A binder for this site on a GIY-YIG domain-containing protein from Planctomycetota has to cover a chemically mixed surface. Aromatic and methionine side chains lie beside an acidic loop, with basic and polar residues nearby.

Target: MSRISTVKFTGKSGVAYPFDVYPYDMFWDEGMAGVYFVSNRHKAKTKKFTHQSLLIGETGDMQREFREHPKSGELTKLKANMICVCRKNSPEQRKKIAEDLIAAYEPPCN

Starting design, a 79-residue minibinder: VKVRLNPKLSLEEQEAEASRQVARYRRKADEAEARGASDEEQDALDDILWQYAFLRLRARHRLRYGPGTPADRRLSAYA

Predicted structure:
């Protein structure tokens, strides 16, 4: 059984948020709420991994959000391979975190 | 904390139990937010909630498609 990989992403505020790393084509249940960070995760010549940000947002329902995402074509062209999630039930907290990260990363598909 | 369902349950019973636990922990998470619980407590509740959500999803997938599909193996990595 695999363990969930984790990564921290730092917002423009300087706050680092913990994210669980999932494959981009993961299956989601209704009502799973969080901040999402779609990335191209790749490694350089060494074994160091990096996440190029592609799309950052928040949702109260990961299943609805990603069932037929309108930007899936663009994300595939940009080699999206991970969807990293920061679990957060509070809508206000999710929006604050998403805005902080969007400001820091300026993702091309936003 | 790692959650799991009783392995003797049928797939229908697994889906029903996981659904019950999702509803229970959603209520706990909502109540914790309303009373201003610490980030640590809220994160712990969300973690349990998501574990049950993945178990529900896997049970639903198995009911529809059977175990052993590529998707079932992916969900099992997180359930």
């Amino acid at each position: 059984m695999s363990r969930i990989s984790t990564v921290k992403f730092t917002g423009k505020s300087g706050v680092a948020y913990p994210f669980d790393v999932y494959p981009y084509d993961m299956f989601w249940d209704e009502g799973m709420a969080g901040v999402y960070f779609v990335s191209n995760r790749h490694k350089a010549k060494t074994k160091k991994f990096t996440h190029q940000s592609l799309l950052i947002g928040e949702t109260g329902d990961m299943q609805r959000e990603f069932r037929e995402h309108p930007k899936s074509g663009e994300l595939t062209k940009l080699k999206a391979n991970m969807i990293c999630v920061c679990r957060k039930n509070s809508p206000e907290q999710r929006k604050k975190i998403a805005e902080d990260l969007i400001a820091a990363y300026e993702p091309p598909c936003n | 904390v790692k959650v799991r369902l009783n392995p003797k349950l049928s797939l229908e019973e697994q889906e029903a139990e996981a659904s019950r636990q999702v509803a229970r922990y959603r209520r706990k998470a909502d109540e914790a937010e309303a009373r201003g619980a610490s980030d640590e407590e809220q994160d712990a509740l969300d973690d349990i909630l998501w574990q049950y959500a993945f178990l529900r999803l896997r049970a639903r997938h198995r009911l529809r498609y059977g175990p052993g599909t590529p998707a079932d193996r992916r969900l099992s990595a997180y359930a």

All structures and binding effects here are computed, not measured. Mutations are always in the binder, and each trial is compared with the working design, the best one so far.

## Trial 1: D47Q+R56E

Both residues make salt bridges from helix 2, D47 with target R87 and R56 with target D29 and E30. Predicted binding worsens greatly. The binder adopts a different pose, with E56 against target M1 and Q47 grazing target K43. An acid at 56 would probably be repelled by the acidic loop, though the lost D47 bridge may also count.

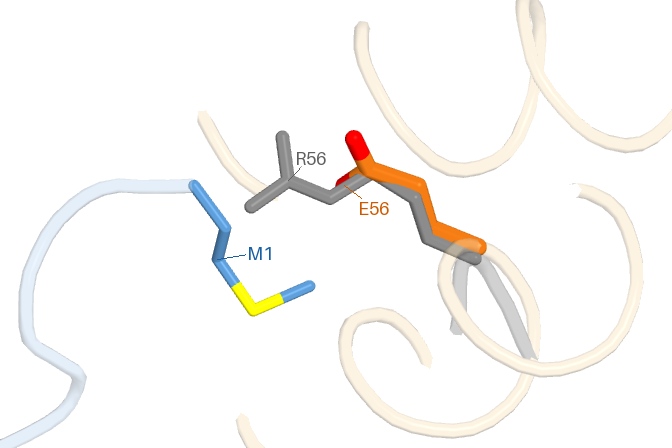
R56E and target M1, with the old binder laid onto the new pose (old side chain gray, new orange, target blue). These views use one predicted model apiece and draw its polar contacts as dashes; the description keeps to bonds found in a majority of the models.

## Trial 2: D43E+L57T

In helix 2, D43 pairs with target K88, and L57 lies against target F27, W28 and D29. The mutations appear to impair binding in the model. E43 loses the salt bridge and only brushes target R87, while T57 keeps just F27. Either the longer acid or the smaller, more polar threonine could be responsible.

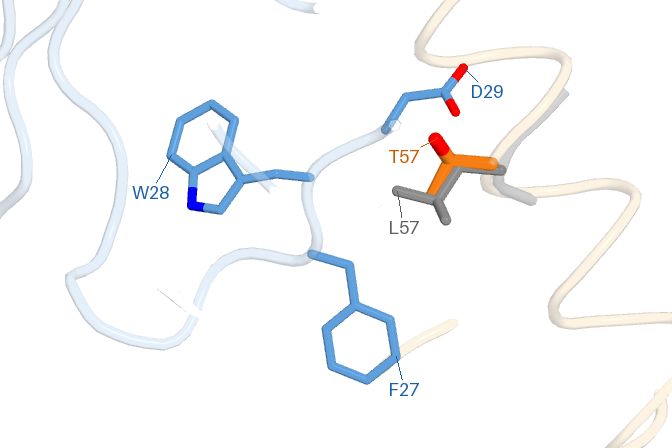
L57T with target F27, W28 and D29.

## Trial 3: R60I+Y78V

R60 in helix 2 bridges to target D29, and Y78 in helix 3 covers target I4, Y22, P23 and M26. The variant is predicted to bind about as well. I60 makes no lasting contact, while V78 keeps all but P23. The R60 bridge seems dispensable, and a smaller nonpolar group seems enough at 78.

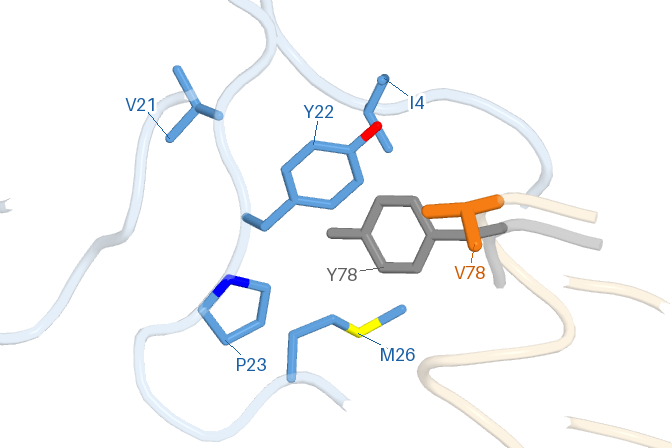
Y78V with target I4, Y22, P23 and M26.

## Trial 4: E33R+D43Y

E33 in helix 1 hydrogen-bonds to target S90, and D43 pairs with target K88. Following these mutations, the modelled complex shows impaired binding. R33 touches S90 without the hydrogen bond, and Y43 rests on target P18. Each position gives up a polar interaction, a plausible cost in either case.

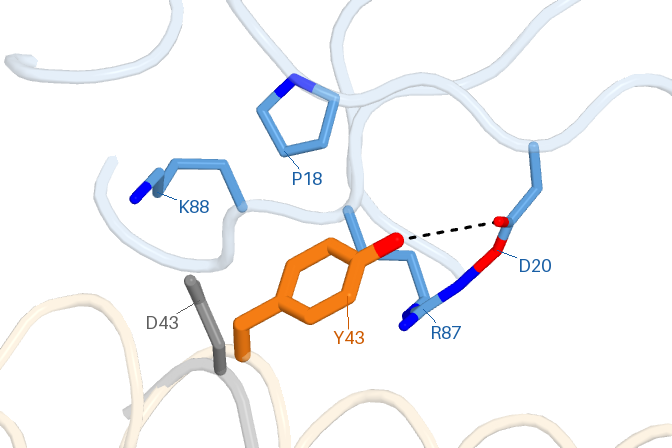
D43Y with target P18, R87 and K88.

## Trial 5: L57V+R60K

L57 contacts target F27, W28 and D29, and R60 pairs with that same aspartate. The short version: likely no change in predicted binding. V57 keeps only D29, K60 hardly reaches it, and binder R74 slips off target P23 and M26. Position 57 evidently tolerates less packing, so reduced contact there is a weak explanation for trial 2.

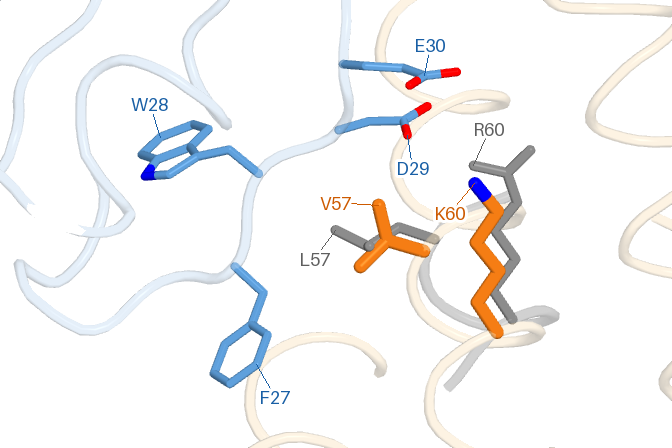
L57V+R60K with target F27, W28, D29 and E30.

## Trial 6: R56N+R74K

R56 bridges to target D29 and E30. R74 in helix 3 pairs with target D25 and leans on P23 and M26. Predicted affinity is lower than the working design's. N56 only skims D29, whereas K74 retains the D25 bridge and contacts target M26 and F27. The lost charge at 56 is the likelier cause, though it is not isolated.

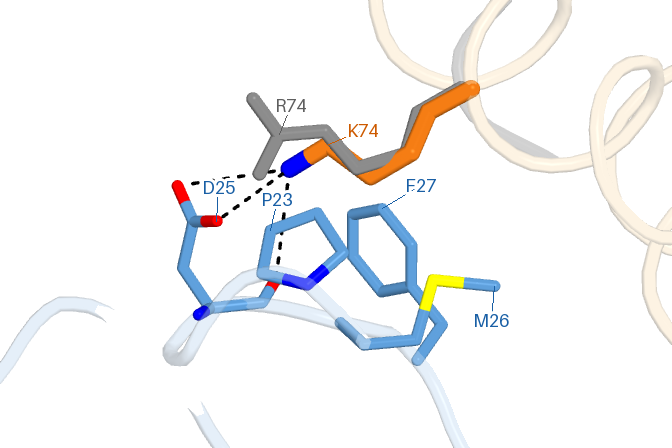
R74K with target P23, D25, M26 and F27.

## Trial 7: R56G+L75I

R56 pairs with the target's acidic loop, while L75 in helix 3 only grazes target M26 and F27. Computed binding worsens sharply. The pose changes, leaving G56 without a stable contact and I75 against target D25. Glycine removes the charge and tends to destabilize helices, and either effect may contribute.

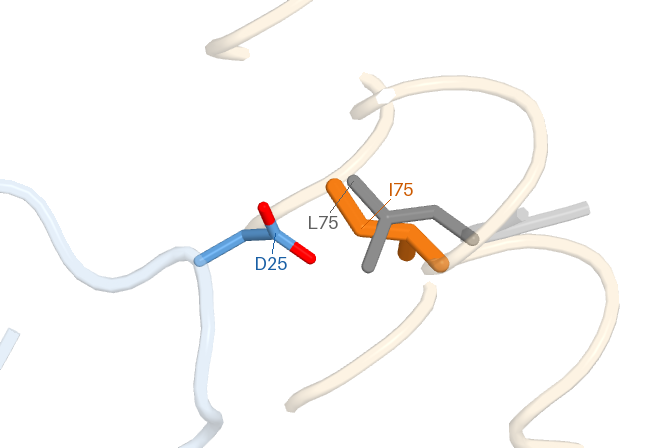
L75I and target D25, with the old binder laid onto the new pose.

## Trial 8: A71V+A77R

In helix 3, A71 touches target F27 and A77 is in faint contact with target M1 and S2. The pair appears to improve predicted binding and joins the working design. V71 stays on F27, and R77 lies against M1. Elsewhere, binder Q42 hydrogen-bonds to target Q93, binder W50 to the backbone of target A33, and binder R60 pairs with target E30. Larger side chains may fill the interface edge better, but neither can be credited alone.

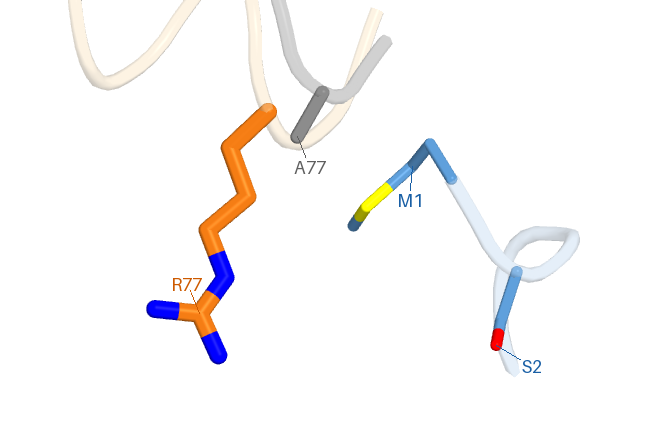
A77R with target M1 and S2.

## Trial 9: D39E+Y52F

In helix 2, D39 just reaches target Q93, and Y52 has no consistent target contact. The variant is expected to bind about as well. E39 forms a salt bridge with target K88, and F52 stays out of the interface. The new bridge may add little because binder D43 already pairs with that lysine in the working design.

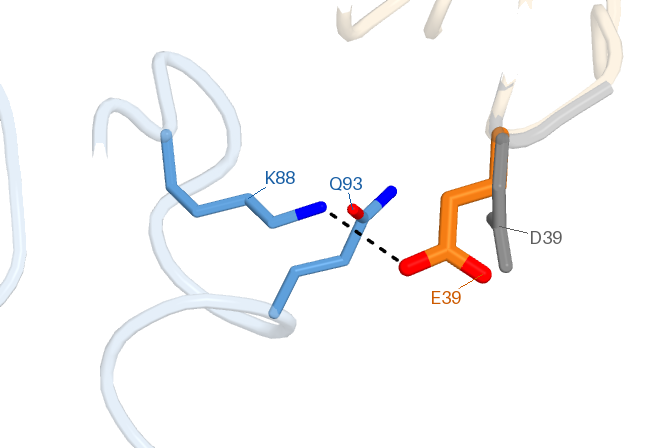
D39E with target K88 and Q93.

## Trial 10: E33R+L75F

E33 hydrogen-bonds to target S90 but sits near the like charge of target E92. L75 brushes target M26 and F27. After these mutations, predicted binding is severely impaired. R33 again loses the hydrogen bond and gains no bridge to E92. F75 contacts M26 and makes a backbone hydrogen bond with target S2, while binder R74 leaves target F27 and binder Y78 leaves target Y22. The bulky ring may disturb helix 3, though the contacts do not clearly explain so large a drop.

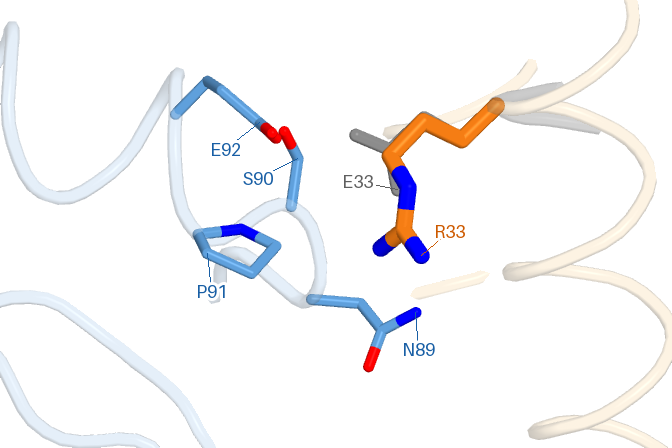
E33R with target N89, S90, P91 and E92.

## Trial 11: E33S+R74F

E33 bonds to target S90. R74 pairs with target D25 and now covers P23, M26 and F27. In brief: likely worse binding, by prediction. S33 scarcely reaches S90, and F74 keeps the packing but cannot form the salt bridge. Retained nonpolar contact apparently does not make up for these polar losses.

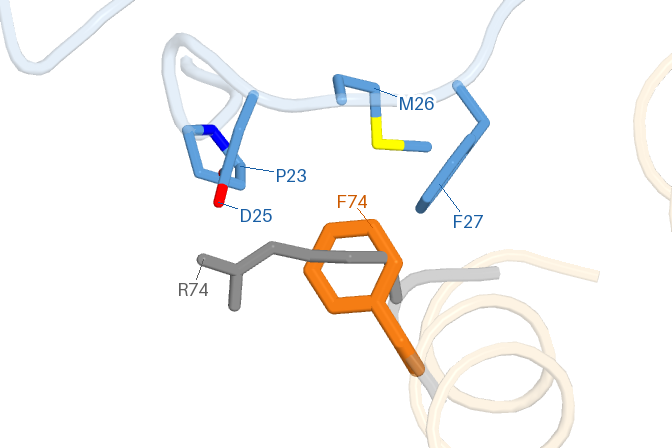
R74F with target P23, D25, M26 and F27.

## Trial 12: R26E+W50Y

R26 in helix 1 hydrogen-bonds to the backbone of target G31. W50 in helix 2 nestles among target W28, M32, A33, M62, V85 and R87. Modelled affinity is far lower. No reliable pose emerges, so new contacts cannot be assigned. Tyrosine may underfill the tryptophan's site, and E26 would bring negative charge toward the target's acidic loop.

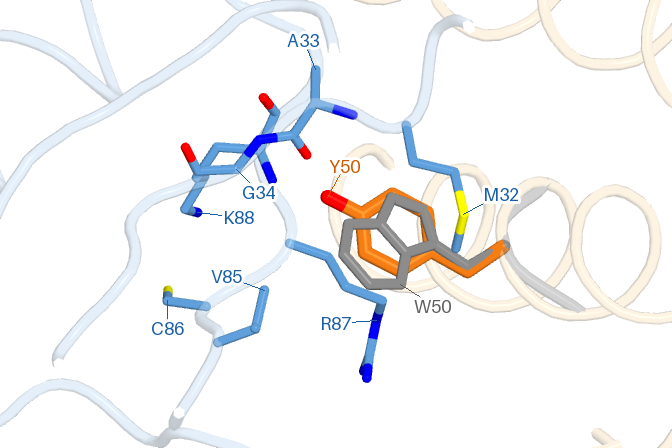
W50Y laid onto the earlier design's pose, with target M32, A33, V85 and R87.

## Trial 13: D43M+F54R

D43 pairs with target K88, and F54 in helix 2 sits against target Y22, M26, W28 and M32. Predicted binding worsens greatly, and the binder's placement becomes uncertain. Putting a charge into this nonpolar cluster is probably costly, and methionine also forfeits the K88 bridge.

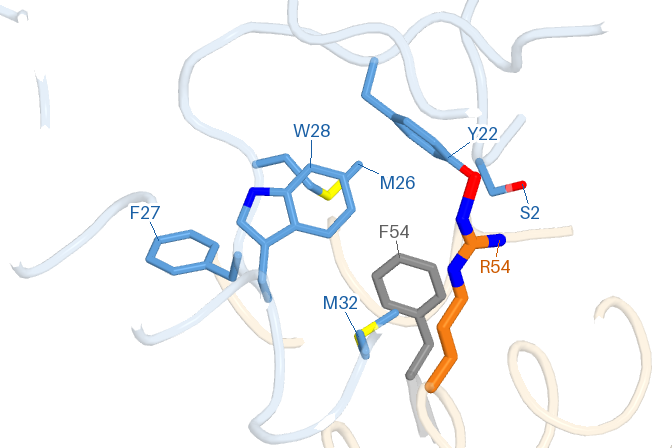
F54R with target Y22, M26, W28 and M32.

## Trial 14: K2R+A53Q

K2 lies in a loop with no persistent target contact, and A53 in helix 2 touches target M32. These mutations appear to improve binding in the model, and both enter the working design. R2 remains off the target. Q53 contacts target D29 and M32 and hydrogen-bonds to the backbone of E30 and G31, while binder W50 trades its bond to target A33 for one to Y22. Glutamine's reach into the loop is the likely gain, although it is not tested alone.

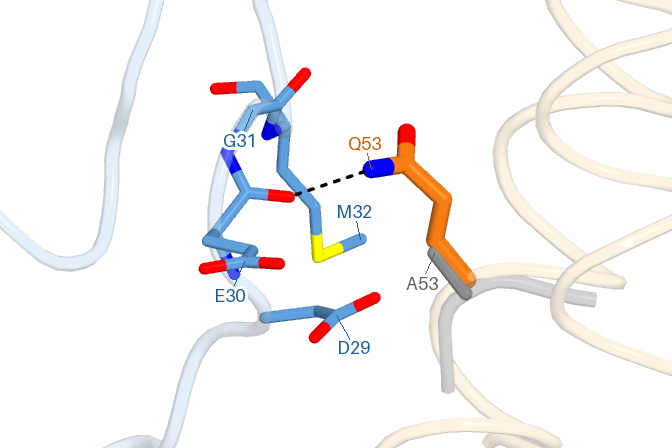
A53Q with target D29, E30, G31 and M32.

## Trial 15: R56K+L57M

R56 bridges to target D29 and E30 and also bonds to the E30 backbone. L57 lies on target F27, W28 and D29. The variant is predicted to bind worse. M57 keeps the leucine's partners, but K56 holds only D29. Charge alone seems insufficient at 56, where arginine's broad guanidinium group can span neighboring acceptors.

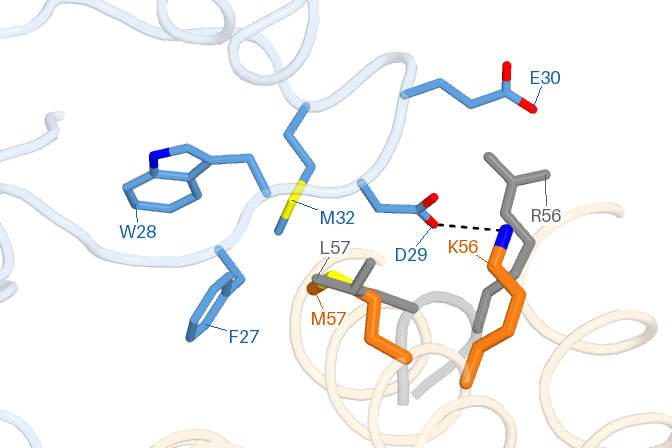
R56K+L57M with target F27, W28, D29 and E30.

## Trial 16: D30E+Q53I

D30 in helix 1 hydrogen-bonds to target N89, and Q53 bonds to the backbone of target E30 and G31. With these mutations, the computed complex shows impaired binding. E30 of the binder has no stable partner, and I53 keeps only the packing on target D29 and M32. Binder A29 and E33 also lose interactions with target N89 and S90, so a loosened helix 1 may share the blame.

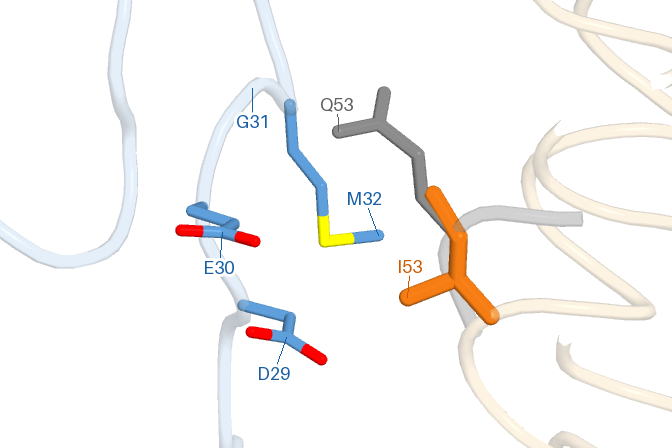
Q53I with target D29, E30, G31 and M32.

## Trial 17: Q53F+Y78F

Q53 reaches into the target's D29–M32 loop, and Y78 covers target I4, Y22 and M26. The predicted result: likely no change. F78 keeps the same partners, so the hydroxyl seems unnecessary. F53 lies on target D29, G31 and M32 without the backbone hydrogen bonds, suggesting that a broad ring can stand in for them.

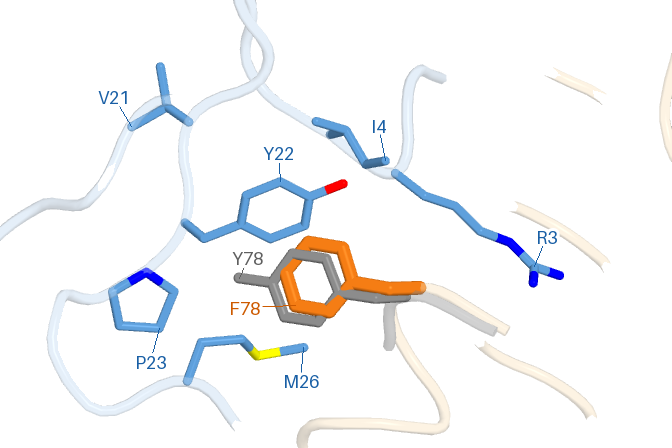
Y78F with target I4, Y22, P23 and M26.

## What the target wants

The best design is the one from trial 14, carrying K2R+A53Q+A71V+A77R. It is predicted to bind far better than the start, with a confidently modelled interface.

Final design: VRVRLNPKLSLEEQEAEASRQVARYRRKADEAEARGASDEEQDALDDILWQYQFLRLRARHRLRYGPGTPVDRRLSRYA

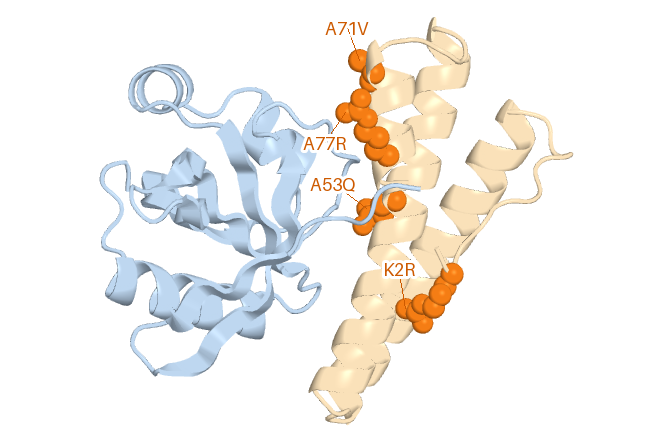
The final complex, target pale blue and binder pale orange, with side chains that differ from the start as orange spheres.

Since every trial changes a pair of residues, preferences at single positions are inferences. The predictions favor a core of large aromatics on binder helix 2, W50 and F54, against target Y22, W28 and M32. Beside it, they favor arginine at binder 56 for target D29 and E30, and glutamine or phenylalanine at binder 53 to cover that loop.

Toward the other end of the site, they favor keeping binder D43 and D47 opposite target K88 and R87, and binder D30 and E33 bonded to target N89 and S90. On helix 3, they favor V71 with R77, and R74 paired with target D25. Binder positions 60 and 78 look more forgiving, and 57 accepts valine.

The changes to avoid, on these predictions, are replacing R56 even with lysine, shrinking W50, putting a charge at 54, and exchanging the acids at 30, 33 or 43 for side chains that lose their partners.